Scientist: The target is a lipocalin-like domain-containing protein from Filimonas: MSVKKRLFTWMGIAAMGSFAFYACSKEEETTNGLEVYSQSVLGRWNVVYQGQFNNTDTTRDTIVGTDADFMDFGKNDTVMSNTILFGEDTSPFTILNVQRFLIGADTVHNASLVSGMLNLYIRQPLTDSTYTQWWVDLKKAD

The starting binder is this nanobody: QVQLVESGGGLVQAEGSLRLSCLVSGDGFSVALLGWYRQAPGKQREFVARIYRESNIEYADSVRGRFTISKDNSKKTLYLQMGSLQPEDTAVYYCRLLLRRQYWGQGTQVTVSS

This is the structural model for those sequences.
């Protein structure tokens, strides 16, 4: 239930985006912070949960991850994936900022990266007020 | 490009059994979320069963204990074994694949006579 979830998880991108204080720390600190952030993303992540939903109906798919489900962000700027989000895939990736990645041709949103947990999603608009969202909750493997 | 083709539907008497098959062409069968849905005349499409990998299985309450979902990765085929069929199971049954986007088959008719 929502009590056990942290407020920031369901507050999503906006809360995390507001946390970044670019106005005060200018270009140099933003660049260094992004580099540190990018290093924390590297490596293998196991899928805890993944799923899909549409915000206009009650059909939801939430799936517990298996040992075969992962994303591995490599130092060679490629990510290997076994998820419903990307299938069995190897694609180039670029971390644009703490809120957005490019993986192949897809813009992927980072909802959170806290304490070895990484939440990613792709939202595809269907109309002005409706959308489909694919998401994955990842835990750092070590 | 993914295509799904259902087969195995037909007319069966109450308490009978049928086995539906869904052949999937294209990549990603083993890592997709696969499922069966059904739509009776005048009703909305409803969930029947789903399977992720080989072990994450869920059934609608109305079919639990009577239907079994399974798959064969080497044949890229999803199955639904339906037992103890009742007239209320009469519907068009659809195969669904979820991997990056949602794919549906064209459906196969199941008719259960009393």
């Amino acid at each position: 239930m929502s009590v056990k979830k942290r407020l920031f998880t369901w507050m999503g991108i906006a809360a995390m985006g507001s946390f970044a204080f670019y106005a005060c720390s200018k270009e140099e600190e933003t660049t260094n912070g992004l580099e540190v952030y990018s290093q924390s993303v590297l490596g293998r992540w196991n899928v805890v949960y993944q799923g899909q939903f549409n915000n206009t109906d009650t059909t939801r798919d939430t799936i517990v991850g298996t040992d075969a489900d992962f994303m591995d962000f490599g130092k060679n700027d490629t990510v290997m994936s076994n998820t419903i989000l990307f299938g069995e895939d190897t694609s180039p990736f670029t971390i644009l900022n703490v809120q957005r990645f490019l993986i192949g041709a897809d813009t992927v949103h980072n909802a959170s990266l806290v304490s070895g947990m990484l939440n990613l999603y792709i939202r595809q608009p269907l109309t002005d007020s409706t959308y489909t969202q694919w998401w994955v909750d990842l835990k750092k493997a070590d | 490009q993914v295509q799904l083709v259902e087969s195995g539907g037909g007319l069966v008497q109450a308490e009978g059994s049928l086995r539906l098959s869904c052949l999937v062409s294209g990549d990603g069968f083993s890592v997709a979320l696969l499922g069966w849905y059904r739509q009776a005349p005048g009703k909305q499409r409803e969930f029947v069963a789903r399977i992720y990998r080989e072990s994450n299985i869920e059934y609608a309450d109305s079919v639990r204990g009577r239907f079994t979902i399974s798959k064969d990765n080497s044949k890229k085929t999803l199955y639904l074994q339906m037992g103890s069929l009742q007239p209320e199971d009469t519907a068009v049954y659809y195969c669904r694949l979820l991997l990056r986007r949602q794919y549906w088959g064209q459906g196969t008719q199941v008719t259960v006579s009393s």

All structures and binding outcomes here come from prediction, not from measurement.

Is binding preserved, improved or reduced following R100H, in CDR3?

Colleague: Reduced, in the prediction. Binder R100 forms a salt bridge with target D106 and hydrogen-bonds through its backbone to target I84 and W134. With histidine, the binder cannot be placed confidently. This shorter, mostly neutral side chain may lack the reach and charge needed.

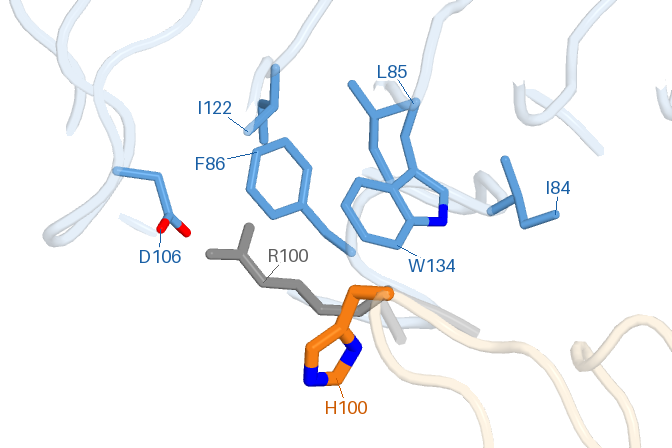
R100H near target I84, D106 and W134, with the old side chain gray, the new one orange and target residues blue. Each close-up shows one of several predicted models, with close polar atoms joined by dashes; the description keeps to bonds found in a majority of the models.

Scientist: Judge the R96D variant, also in CDR3: does binding drop?

Colleague: Yes, predicted binding drops. Binder R96 makes a salt bridge with target D61, and aspartate would set like charges face to face. No reliable pose emerges.

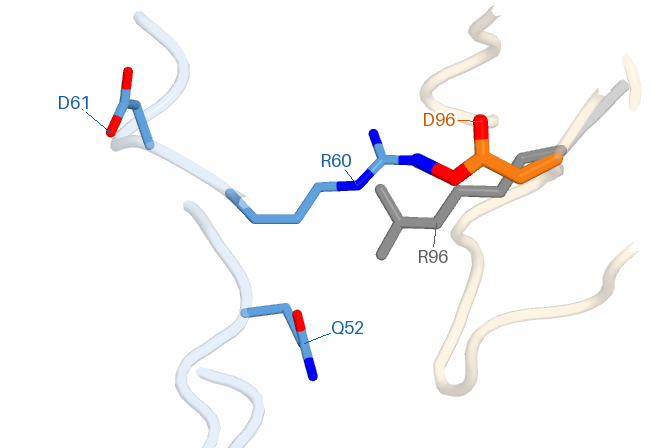
R96D beside target Q52, R60 and D61.

Scientist: If we swap in N56S, in CDR2, does the binder hold on any differently?

Colleague: Not really; the modelled hold is much the same. Binder N56 only grazes target I63 and V64, so there seems little to lose. Serine makes no lasting contact, while binder Y52 gains one with target T66. The starting design stays.

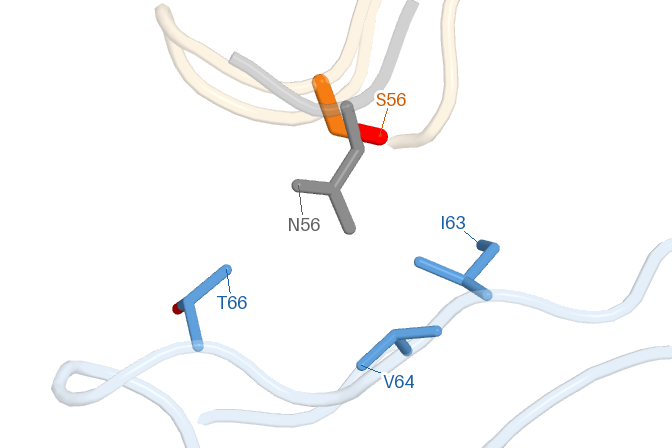
N56S near target I63, V64 and T66.

Scientist: Weaker or stronger: the binder with L33M, in CDR1?

Colleague: Neither, as predicted, so leucine stays. Binder L33 rests against target D61 and I63. Methionine, also hydrophobic, keeps the I63 contact, and binder Y37 picks up a hydrogen bond to D61.

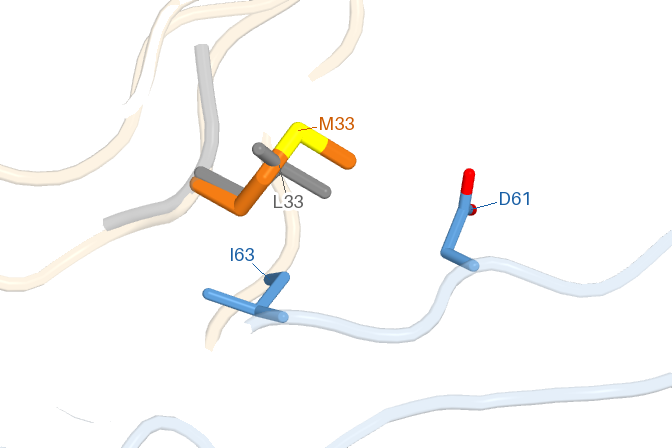
L33M beside target D61 and I63.

Scientist: How would Y52H, in CDR2, change engagement with the target?

Colleague: It strengthens predicted engagement, giving the best design so far. Binder Y52 hydrogen-bonds to target Q50 and D69 and lies against I63 and I84. Histidine loses those bonds but keeps both isoleucine contacts, and binder R53 gains a hydrogen bond to target N82. The smaller ring may let the loop settle better.

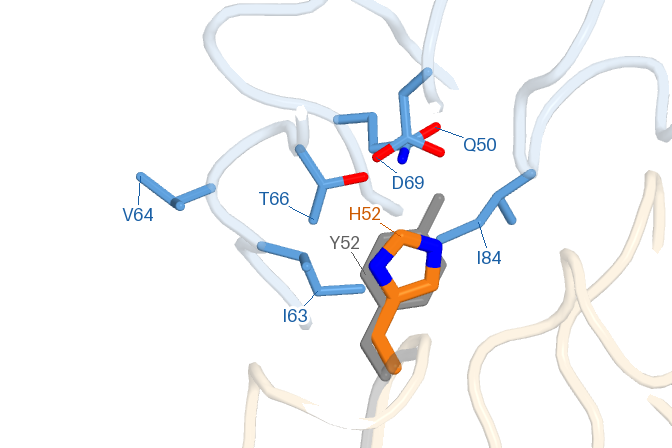
Y52H among target Q50, I63, D69 and I84.

Scientist: Could adding R100E give a tighter hold?

Colleague: No, a far looser hold is predicted. Binder R100 now touches target L85, besides its backbone bond to I84 and salt bridge with D106. Glutamate yields no trustworthy pose, plausibly because the acidic surroundings repel it.

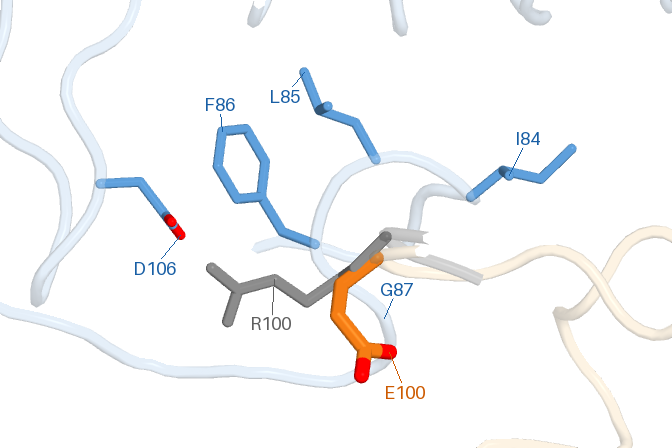
R100E laid onto the earlier design's pose, near target I84, L85 and D106.

Scientist: Is binding preserved, improved or reduced following R100K?

Colleague: Preserved, by the prediction, so arginine stays. Lysine keeps the backbone bond to target I84 but loses the L85 contact and the D106 salt bridge. That particular bridge therefore seems dispensable when the side chain remains long and positive.

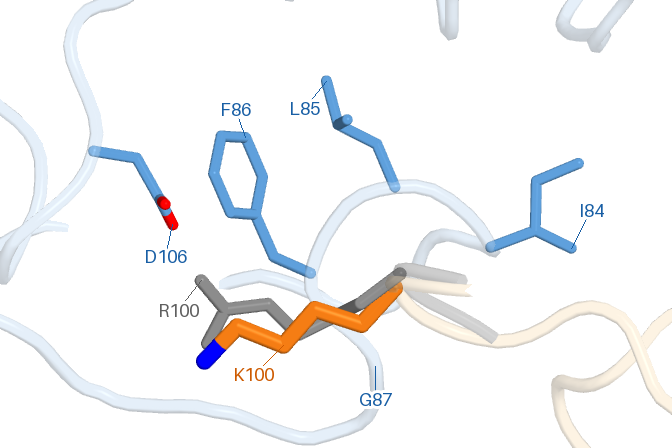
R100K near target I84, L85 and D106.

Scientist: Judge V31K, in CDR1: does binding drop?

Colleague: Yes, computed binding drops steeply. Binder V31 nestles against target N82, T83, G87 and E88, whereas the lysine variant finds no dependable placement. Despite the acidic neighbour, a long, charged side chain probably fits this spot poorly.

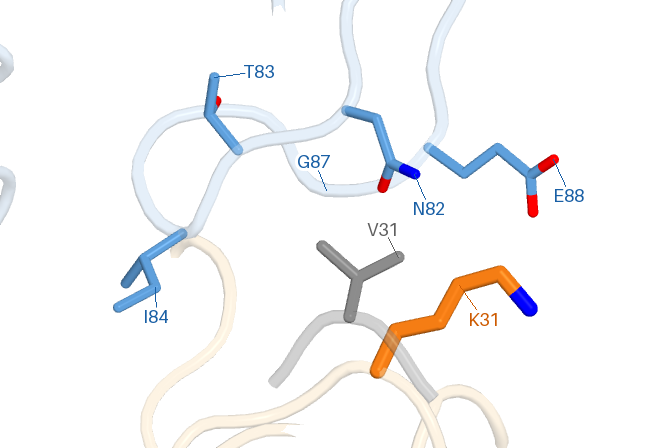
V31K among target N82, T83, G87 and E88.

Scientist: With L33V swapped in, does the binder hold on any differently?

Colleague: Not really; the expected hold is similar, and leucine stays. Like methionine, valine gives up target D61 and keeps I63, suggesting that the hydrophobic contact is what counts.

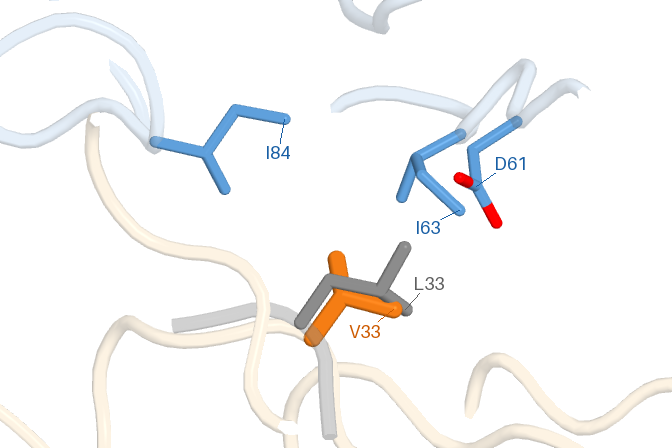
L33V near target D61, I63 and I84.

Scientist: Weaker or stronger: the binder with L33E?

Colleague: Far weaker, in the prediction. The binder's placement becomes uncertain. Where leucine lies, glutamate would press a negative charge against the target's acidic D61 and nonpolar I63, probably suiting neither.

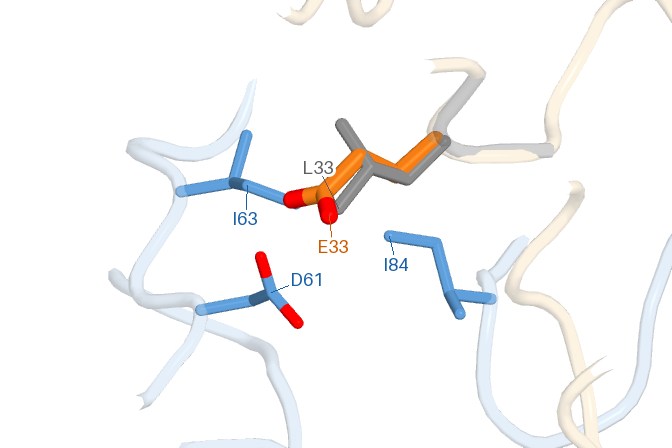
L33E laid onto the earlier design's pose, beside target D61 and I63.

Scientist: How would R100I change engagement?

Colleague: It greatly weakens modelled engagement. No convincing pose replaces arginine's contacts with target I84, L85 and D106. Isoleucine removes the charge that lysine retains, and its branching near the backbone may also hinder the bond to I84.

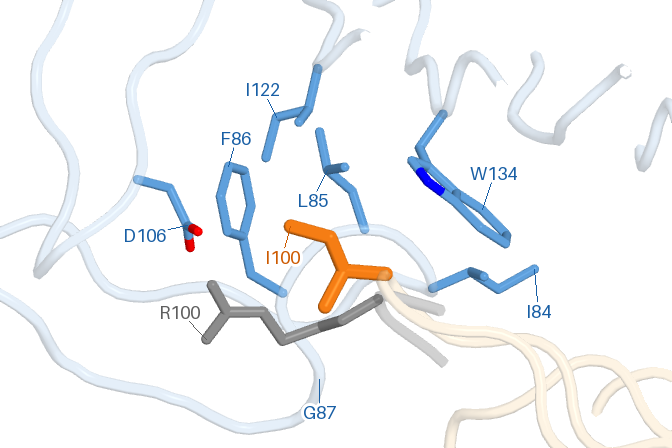
R100I laid onto the earlier design's pose, near target I84, L85 and D106.

Scientist: Could L99Y, in CDR3, give a tighter hold?

Colleague: Yes, a tighter predicted hold, making this the best design so far. Binder L99 leans on target I84. Tyrosine instead lies against target G87 and hydrogen-bonds to the E88 backbone, while binder R100 gains a bond to the backbone of target F86. A flat ring with a polar tip seems well suited to the backbone that glycine leaves exposed.

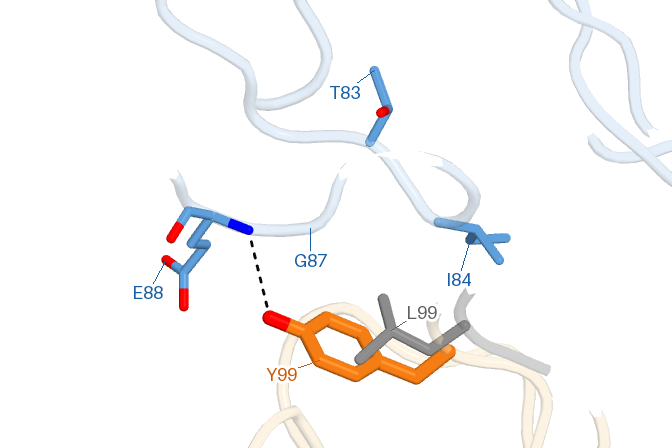
L99Y beside target I84, G87 and E88.

Scientist: Is binding preserved, improved or reduced following R96M?

Colleague: Sharply reduced, according to the prediction. Methionine cannot replace binder R96's salt bridge with target D61, and the complex has no clear pose. Since both neutral and acidic replacements do worse, the positive charge probably matters.

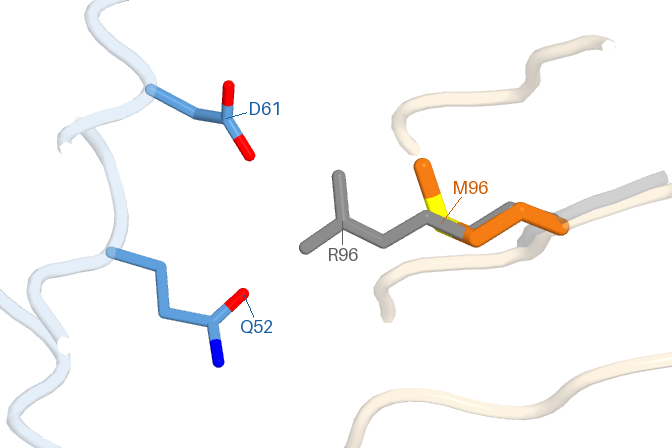
R96M beside target Q52 and D61.

Scientist: Judge L98I, in CDR3: does binding drop?

Colleague: Yes, predicted binding falls a long way. Binder L98 touches target Q52, D61, I84 and W134. Isoleucine keeps only W134, and binder H52 also loses target I84. New contacts from binder R96, R100 and R101, to target Q52, F86 and D106 respectively, do not compensate. Moving the side chain's branch apparently spoils a close fit.

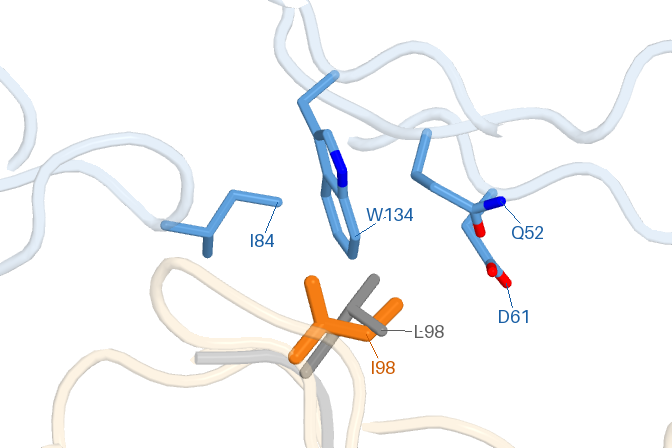
L98I among target Q52, D61, I84 and W134.

Scientist: If we swap in R53Y, in CDR2, does the binder hold on any differently?

Colleague: Yes, it is predicted to lose much of its hold. Binder R53 touches target T66, forms a salt bridge with D69 and hydrogen-bonds to N82. Tyrosine leaves the pose unresolved, perhaps because it cannot supply that charge pairing.

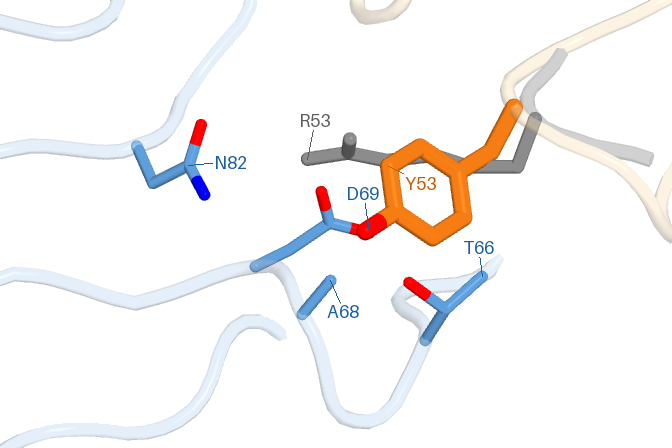
R53Y laid onto the earlier design's pose, near target T66, D69 and N82.

Scientist: Weaker or stronger: R100K, now that the binder carries Y99?

Colleague: Stronger, by the prediction, and it becomes the best design so far. Here binder R100 pairs with target D89 rather than D106. Lysine keeps that salt bridge and the backbone bond to target I84, and trades the hydrogen bond to F86 for packing against F86 and G87. Binder R96 gains a hydrogen bond to target Q52, which binder L98 stops touching. The same swap is neutral beside L99, so Y99 may position the loop to suit lysine.

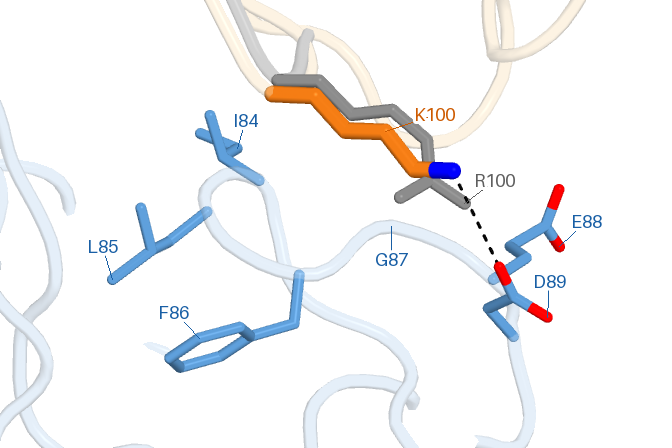
R100K among target I84, F86, G87 and D89.

Scientist: How would V31I change engagement?

Colleague: It leaves computed engagement about unchanged, so valine stays. Binder V31 now contacts target T83 and E88, while isoleucine contacts G87 and E88. A slightly larger hydrophobic side chain seems to be tolerated.

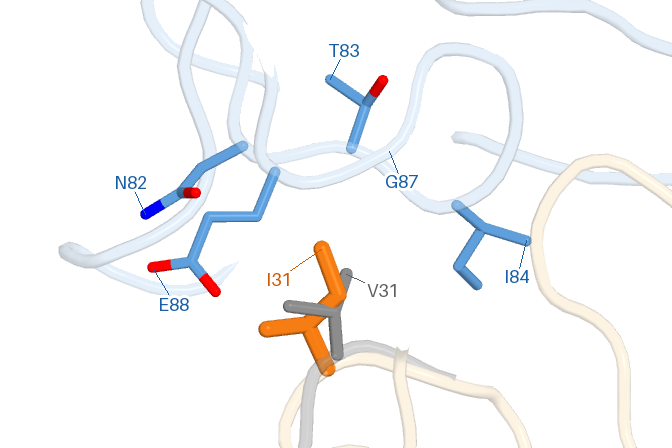
V31I near target T83, G87 and E88.

Scientist: Which design is best overall?

Colleague: The one carrying Y52H, L99Y and R100K. Its predicted binding is far better than the starting design's, with moderate confidence in the modelled interface. Its sequence is: QVQLVESGGGLVQAEGSLRLSCLVSGDGFSVALLGWYRQAPGKQREFVARIHRESNIEYADSVRGRFTISKDNSKKTLYLQMGSLQPEDTAVYYCRLLYKRQYWGQGTQVTVSS

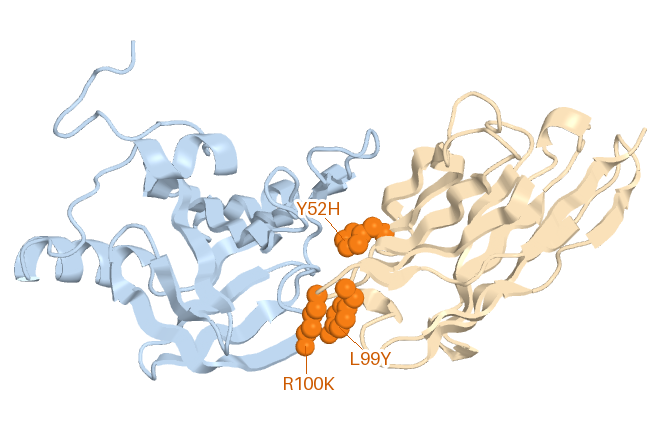
The whole final complex, with the target pale blue, the binder pale orange and the side chains changed by Y52H, L99Y and R100K as orange spheres.

Scientist: What does this target want from a binder?

Colleague: The predictions favor long, positive side chains facing its aspartates: binder R50 and R96 at target D61, binder R53 at target D69, and binder K100 at target D89. K100 also pairs backbone to backbone with target I84, and lysine outdoes arginine there only once binder Y99 is present.

They also favor closely fitted packing. On the binder, that means histidine at 52 against target I63 and I84, leucine at 98 against target D61 and W134, and tyrosine at 99 along target G87 and E88. Binder positions 31 and 33 allow some hydrophobic variety: valine or isoleucine at 31, and leucine, methionine or valine at 33.

The swaps to avoid, by these predictions, are those that remove the binder's positive charge at 53, 96 or 100, put lysine at 31 or glutamate at 33, or reshape L98 even as subtly as isoleucine does.